The binder covers a largely helical surface of segregation and condensation protein B, where hydrophobic side chains lie among charged ones, and extends over a proline-rich loop to the target's C-terminal helix. It is an 89-residue minibinder that meets this surface with two helices.

Target sequence: MRSLLGMVEALLFVSGEPLSLKDLVKATEWDEDAVRDALEELRQRYRDQDSGLRIIELDSGFQLATRPEYGETIGKLLAPHANRLSKPALETLTIVAYRQPATQAEVEAIRGVSCDGVLKTLQERELICEAGRKQTPGRPILYATTNAFLHYFGLTSLDELPALPDDAPTASEQEAAHLSLEAASAL

Starting binder: SEEEKADKLELLLTILKLQLAQGWKLMAKHFKKQFIEVEEPKAKTDEEEEDYEEYLEMIESWIEEIQEDIDFYKEKRKEVLERMRRRRQ

Predicted complex (target, then binder):
């Protein structure tokens, strides 16, 4: 068990990308229940010891990350690389923040313009990241915001994003409107 | 009817754009506050102060543009709802 904790921690650290439970099971050669127990034990140790680290779970797997309360300190280290974003980049970043996980096509549908260059810039500045792939034909990349995004907007967590109005359309209505708009454009 | 479907689509798209604009406004105000707190103390030379002020003006212009969009989409929503109400009578 102690070697399993070390293996899981080392794998999460060295990967730099989310690892699925299957990835961890395969690499450690321990069973799924044992790997789940190791992940929860690591989370408990990080909480108990006031670690700067935490384990986050994304659709694509588990990832080692910094805790949000250290965003200011981390930003001071990275401040020379924090670039001022253009208006289109800020708009695109906000869409990803509210609609994550989101594909490029979904972001473009909301913006009404192409955003491949802006998404590339946001990725290069590490304000967004790949959070997996959507289970649809083509398996497009899903984007999500990062801890650097939280620092850039002065947030401690995504829960601090301003609440959207109560009369916002449902996800079903939003999808239907996008599909209807696409159909109308094709005519 | 085709007219009812078009009105429902227009209403949904208007609500989406209003929701997005309202989210942008709140985030832009949050960003402005963060930018001032972090960057104002760092602007020590005349060039740095000018650069700081120029970017702050961009943020404020962005907030003003967002408010214009909000006002526009609120009025559009009102128009579409009134048209739909008259059609159902």
């Amino acid at each position: 068990m102690r070697s399993l904790l070390g293996m899981v921690e080392a794998l999460l650290f060295v990967s730099g990308e989310p690892l699925s439970l299957k990835d961890l099971v395969k690499a450690t050669e321990w069973d799924e229940d044992a790997v789940r127990d190791a992940l929860e034990e690591l989370r408990q140790r990080y909480r108990d010891q006031d670690s700067g680290l935490r384990i986050i779970e994304l659709d694509s797997g588990f990832q080692l990350a910094t805790r949000p309360e250290y965003g200011e300190t981390i930003g001071k280290l990275l401040a020379p690389h924090a670039n001022r974003l253009s208006k289109p980049a800020l708009e695109t970043l906000t869409i990803v923040a509210y609609r994550q996980p989101a594909t490029q096509a979904e972001v473009e549908a909301i913006r009404g313009v192409s955003c491949d260059g802006v998404l590339k810039t946001l990725q290069e500045r590490e304000l967004i990241c790949e959070a997996g792939r959507k289970q649809t034909p083509g398996r497009p990349i899903l984007y999500a915001t990062t801890n650097a995004f939280l620092h850039y907007f002065g947030l401690t967590s995504l829960d601090e994003l301003p609440a959207l109005p109560d009369d916002a359309p449902t996800a079903s209505e939003q999808e239907a409107a996008h599909l209807s708009l696409e159909a109308a454009s094709a005519l | 009817s085709e007219e009812e479907k078009a009105d429902k689509l227009e209403l949904l798209l208007t609500i989406l754009k209003l929701q997005l604009a309202q989210g942008w406004k709140l985030m832009a105000k949050h960003f402005k506050k963060q930018f001032i707190e972090v960057e104002e103390p760092k602007a020590k030379t005349d060039e740095e102060e000018e650069d700081y002020e120029e970017y702050l003006e961009m943020i404020e212009s962005w907030i003003e543009e967002i408010q214009e969009d909000i006002d526009f989409y609120k009025e559009k929503r009102k128009e579409v709802l009134e048209r739909m109400r008259r059609r159902r009578q």

Every structure and effect reported here rests on a computed assessment of the interface, not on measurement. Each mutant is made from, and compared with, the working design, meaning the best binder so far.

## Mutant 1: Y52R

Binder Y52, on helix 2, lies near target R84. What does Y52R do?

Prediction: The modelled interface is essentially unchanged. Tyrosine only grazes target R84, and so does arginine, which suggests that little depends on this side chain. The starting binder remains the working design.

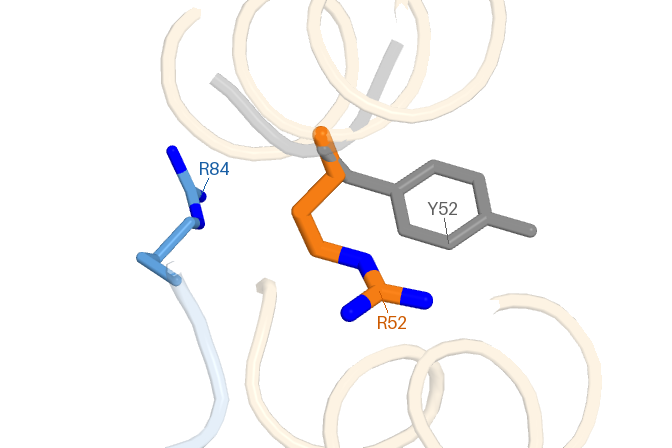
Y52R beside target R84, with the old side chain in gray, the new one in orange and target residues in blue. The close-ups each come from a single predicted structure, whose polar contacts are dashed; only those that persist from model to model count as bonds in the text.

## Mutant 2: Y55R

How does the same substitution fare one turn along helix 2, as Y55R?

Prediction: Binding is predicted to be weaker. Binder Y55 rests against target R84 and hydrogen-bonds to the backbone of target L85. Arginine would replace that ring with a positive charge beside another, but the model cannot place the mutant reliably, so repulsion is only a possible cause. Y55 stays.

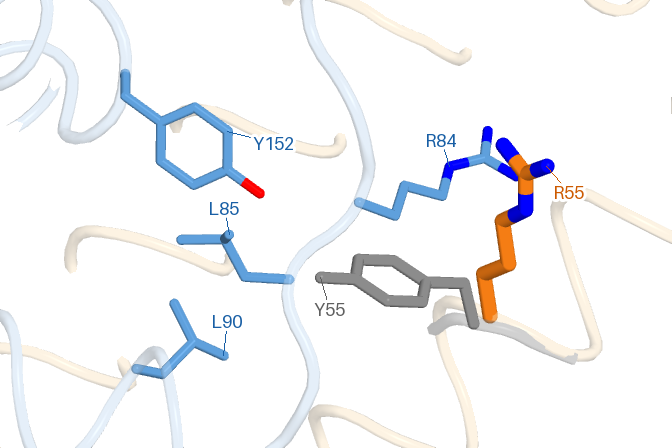
Y55R superimposed on the earlier design's pose, with target R84, L85, L90 and Y152.

## Mutant 3: Y55F

Y55F keeps the ring and removes only the hydroxyl. What follows?

Prediction: The modelled interaction gets weaker, and the mutation is dropped. There is no dependable pose to inspect, but phenylalanine cannot make tyrosine's hydrogen bond to the target L85 backbone, so that bond probably matters.

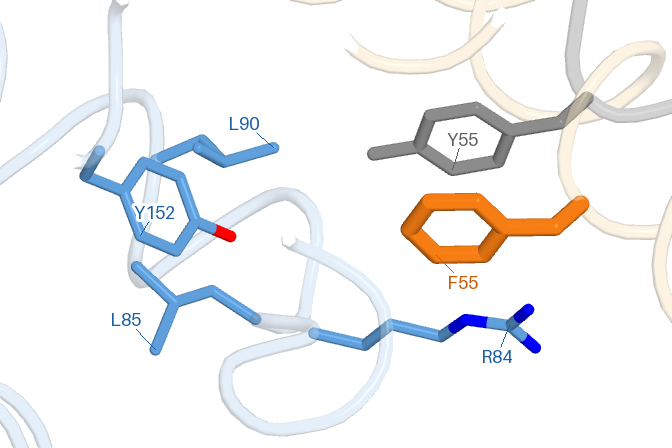
Y55F with target R84, L85, L90 and Y152.

## Mutant 4: E65D

What happens when E65D shortens an acidic side chain on helix 2?

Prediction: Computed affinity stays about level. Glutamate forms a salt bridge with target K87, and aspartate keeps it while also packing against the lysine. Elsewhere, binder K17 gains a hydrogen bond to the target I110 backbone. Either acid appears to serve, and the working design retains E65.

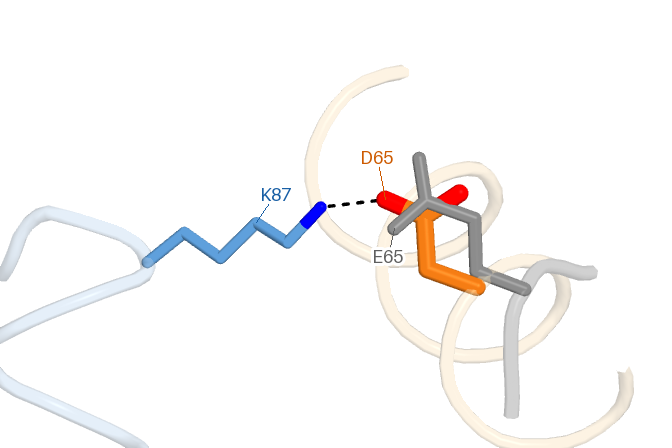
E65D next to target K87.

## Mutant 5: I66F

I66F puts an aromatic ring at the next position. How does the interface respond?

Prediction: The modelled interface improves greatly. Isoleucine makes no consistent contact with the target, whereas phenylalanine reaches target K87 and E91. Both have hydrocarbon stems beneath their charged tips, and the ring plausibly covers surface that isoleucine cannot reach. Although binder L9 loses its contact with target S180, I66F joins the working design.

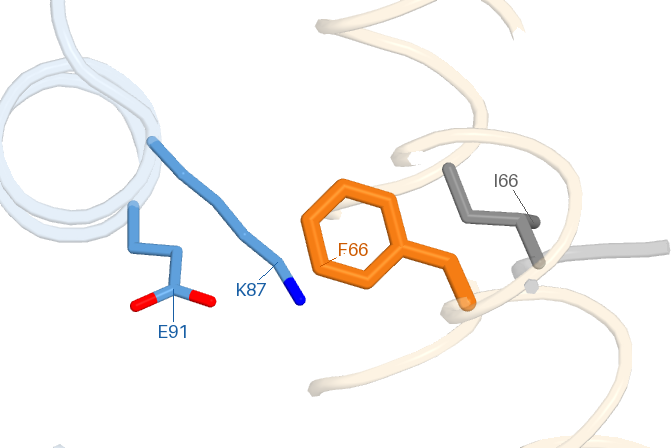
I66F with target K87 and E91.

## Mutant 6: W24A

What is the effect of W24A, which cuts a large helix 1 side chain down to a methyl group?

Prediction: Binding is predicted to be stronger. Tryptophan packs against target E91 and T94 and hydrogen-bonds to the E91 backbone, while alanine only brushes target L90 and T94.

The gains appear elsewhere on helix 1: binder L12 meets target L181, binder L16 meets target I110, and binder K17 hydrogen-bonds to that isoleucine's backbone. Binder H30 gives up contacts with target F153 and L155. Removing the bulky ring may let the helix settle better overall. W24A is carried forward with I66F.

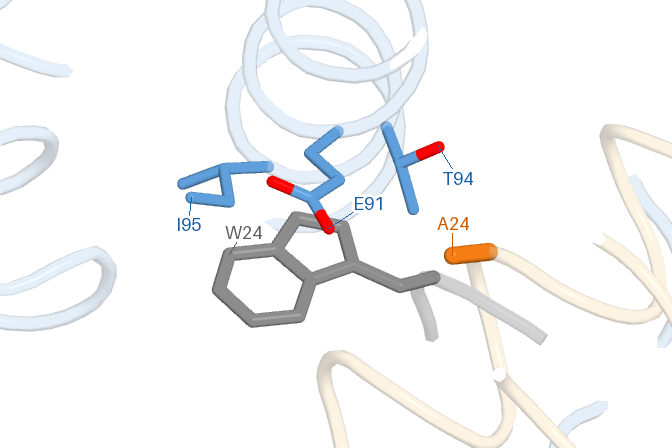
W24A with target E91, T94 and I95.

## Mutant 7: L9F

Near the start of helix 1, what does the larger side chain of L9F bring?

Prediction: The modelled interaction is much as before. Leucine only skims target S180, L181 and A184, and phenylalanine finds no lasting contact, while binder L12 loses its contact with target L181. The added bulk seems to go unused, and L9 stays.

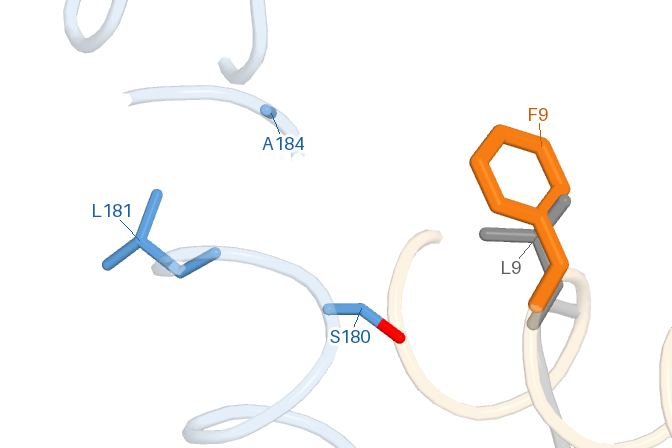
L9F near target S180, L181 and A184.

## Mutant 8: I15F

Binder I15, on helix 1, faces the target's proline-rich loop. How does I15F fare?

Prediction: Computed affinity hardly moves. Isoleucine touches target P169, and phenylalanine spreads across target D167, A168 and P169. However, binder L12 and H30 lose their contacts with target L181 and P162, respectively, which may offset the gain. The mutation is not kept.

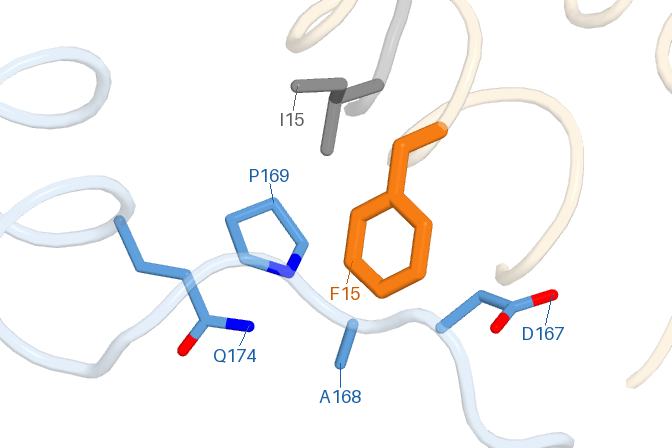
I15F with target D167, A168, P169 and Q174.

## Mutant 9: Y55A

What happens when Y55A removes both ring and hydroxyl from this helix 2 position?

Prediction: The modelled interface deteriorates sharply. The packing against target R84 and the hydrogen bond to target L85 disappear, leaving alanine in faint contact with target A82. Binder E39 also loses its hold on target N83, and new contacts, including a hydrogen bond from binder Q19 to target R99, do not compensate. All three replacements are consistent with a need for a hydroxyl held in place by a ring. Y55 is retained.

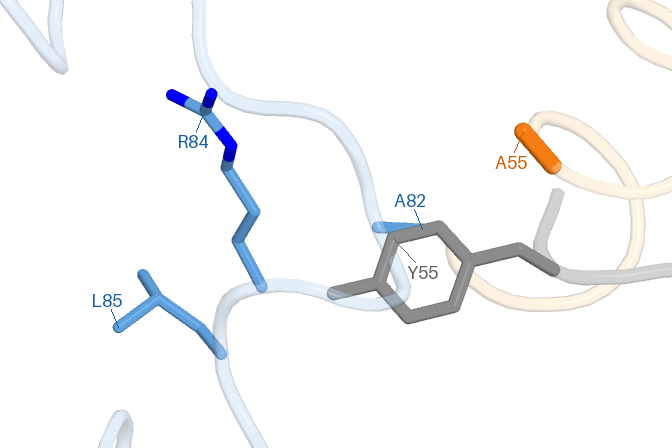
Y55A with target A82, R84 and L85.

## Mutant 10: L12K

L12K places a charge on helix 1, opposite the target's C-terminal helix. What is the result?

Prediction: Computed affinity decreases steeply. Leucine lies against target A177, S180 and L181, and with lysine the model finds no convincing arrangement of the complex. Burying a long, charged side chain against this uncharged patch is probably costly. The working design is unchanged.

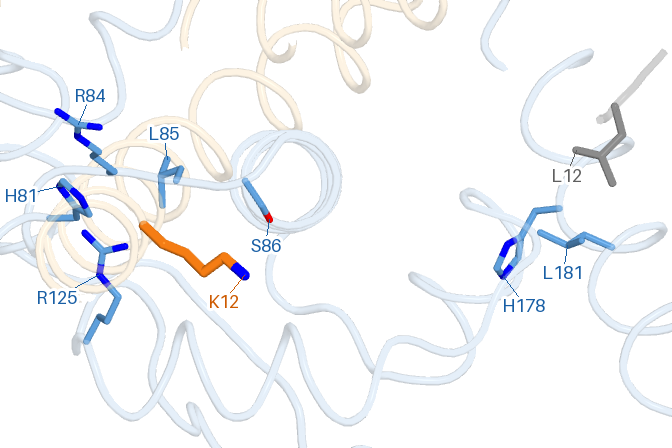
L12K superimposed on the earlier design's pose, with target residues including H81, R84, H178 and L181.

## Mutant 11: F31D

Farther along helix 1, F31D exchanges an aromatic ring for a small acid. What does that do?

Prediction: The modelled interaction gets far weaker. Binder F31 sits among target L85, Y152 and F153. The mutant's pose is uncertain, but aspartate would presumably leave this hydrophobic patch unfilled and pay a penalty for shedding water. F31 stays.

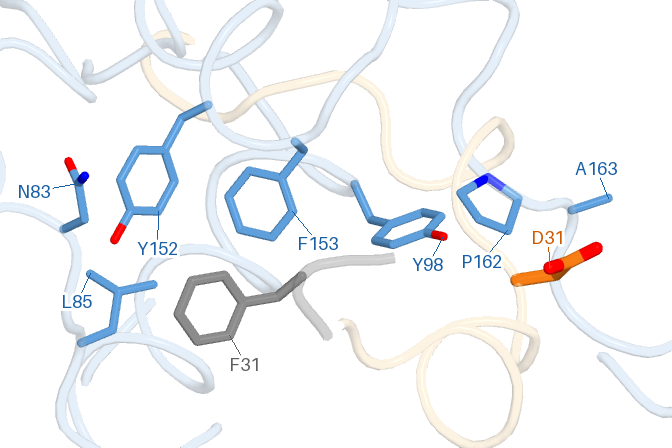
F31D superimposed on the earlier design's pose, with target residues including L85, Y152 and F153.

## Mutant 12: L12G

What if L12G removes the side chain at binder position 12 altogether?

Prediction: Computed affinity increases. Leucine's packing against target A177, S180 and L181 gives way to glycine's light contact with target A176, A177 and S180. Its neighbours now engage: binder K8 packs against target E175 and forms a salt bridge with it, and binder L11 meets target E173.

Glycine usually destabilizes a helix, but here it may let the binder and target helices approach more closely, which neither leucine nor lysine would allow. L12G enters the working design.

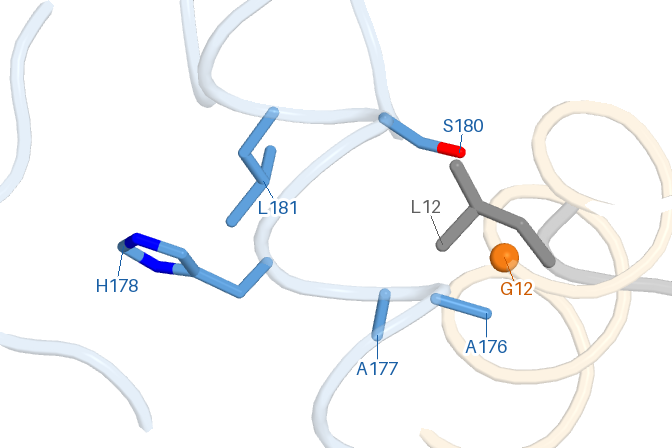
L12G with target A176, A177, H178, S180 and L181.

## Mutant 13: L11A

How does trimming the adjacent leucine, with L11A, turn out?

Prediction: Binding is predicted to be much weaker. In the working design, binder L11 leans on target E173 and A176. Alanine is probably too short to supply that packing, although the mutant yields no trustworthy pose to confirm this. L11 is kept.

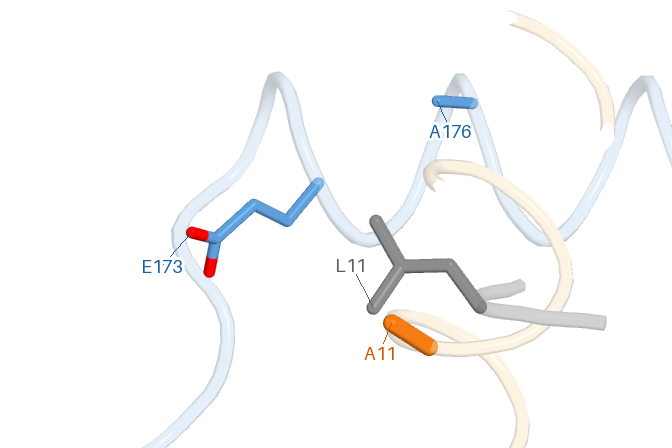
L11A with target E173 and A176.

## Mutant 14: I15T

I15T makes a branched helix 1 side chain smaller and more polar. What changes?

Prediction: The modelled interface holds steady. Isoleucine now contacts target P169, E173 and A177, while threonine keeps only P169. Every residue tried here touches that proline, so the other contacts may be dispensable. The working design keeps I15.

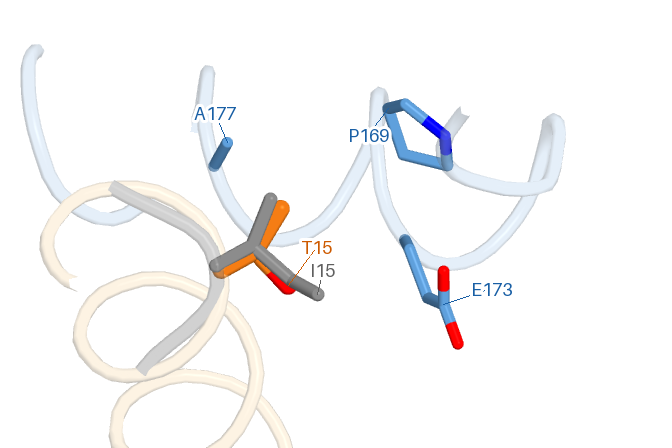
I15T with target P169, E173 and A177.

## Mutant 15: L13M

What comes of L13M, which puts a more flexible hydrophobic side chain on helix 1?

Prediction: Modelled binding is about the same. Both residues hydrogen-bond to target S180 through their own backbone, which may explain why the exchange matters so little. L13 stays.

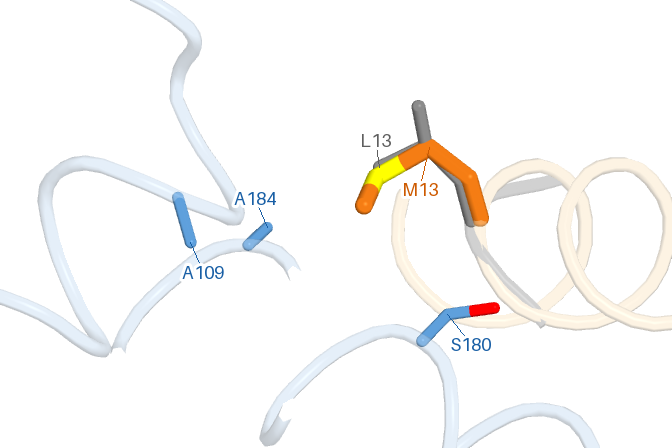
L13M with target A109, S180 and A184.

## What the target asks of a binder

The best design of the series is L12G+W24A+I66F, with far stronger predicted binding than the start and a confidently modelled interface.

Final binder: SEEEKADKLELGLTILKLQLAQGAKLMAKHFKKQFIEVEEPKAKTDEEEEDYEEYLEMIESWIEEFQEDIDFYKEKRKEVLERMRRRRQ

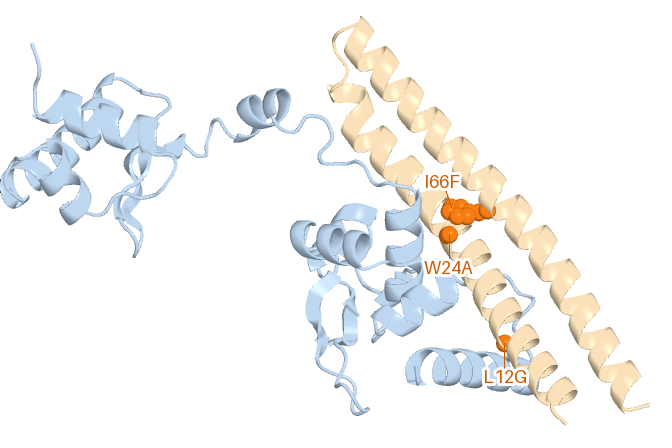
The whole final complex, with the target in pale blue, the binder in pale orange and the positions changed by L12G+W24A+I66F as orange spheres.

On binder helix 1, the predictions favor hydrophobic anchors interspersed with small residues. Binder L11 packs against the target's C-terminal helix, and binder F31 against target L85, Y152 and F153. Glycine at 12 and alanine at 24 do better than the larger originals, apparently by letting other residues reach the target. Binder L16, L20 and M27 also line the interface, though no mutant tests them.

On helix 2, the predictions favor tyrosine at 55 for its ring against target R84 and its hydrogen bond to the target L85 backbone, and phenylalanine at 66 against target K87 and E91. Either acid at binder position 65 pairs with target K87.

Binder positions 9, 13, 15 and 52 tolerate the substitutions tried, without predicted gain. The changes to avoid, according to the model, are lysine at 12, aspartate at 31, shortening L11 to alanine and replacing Y55.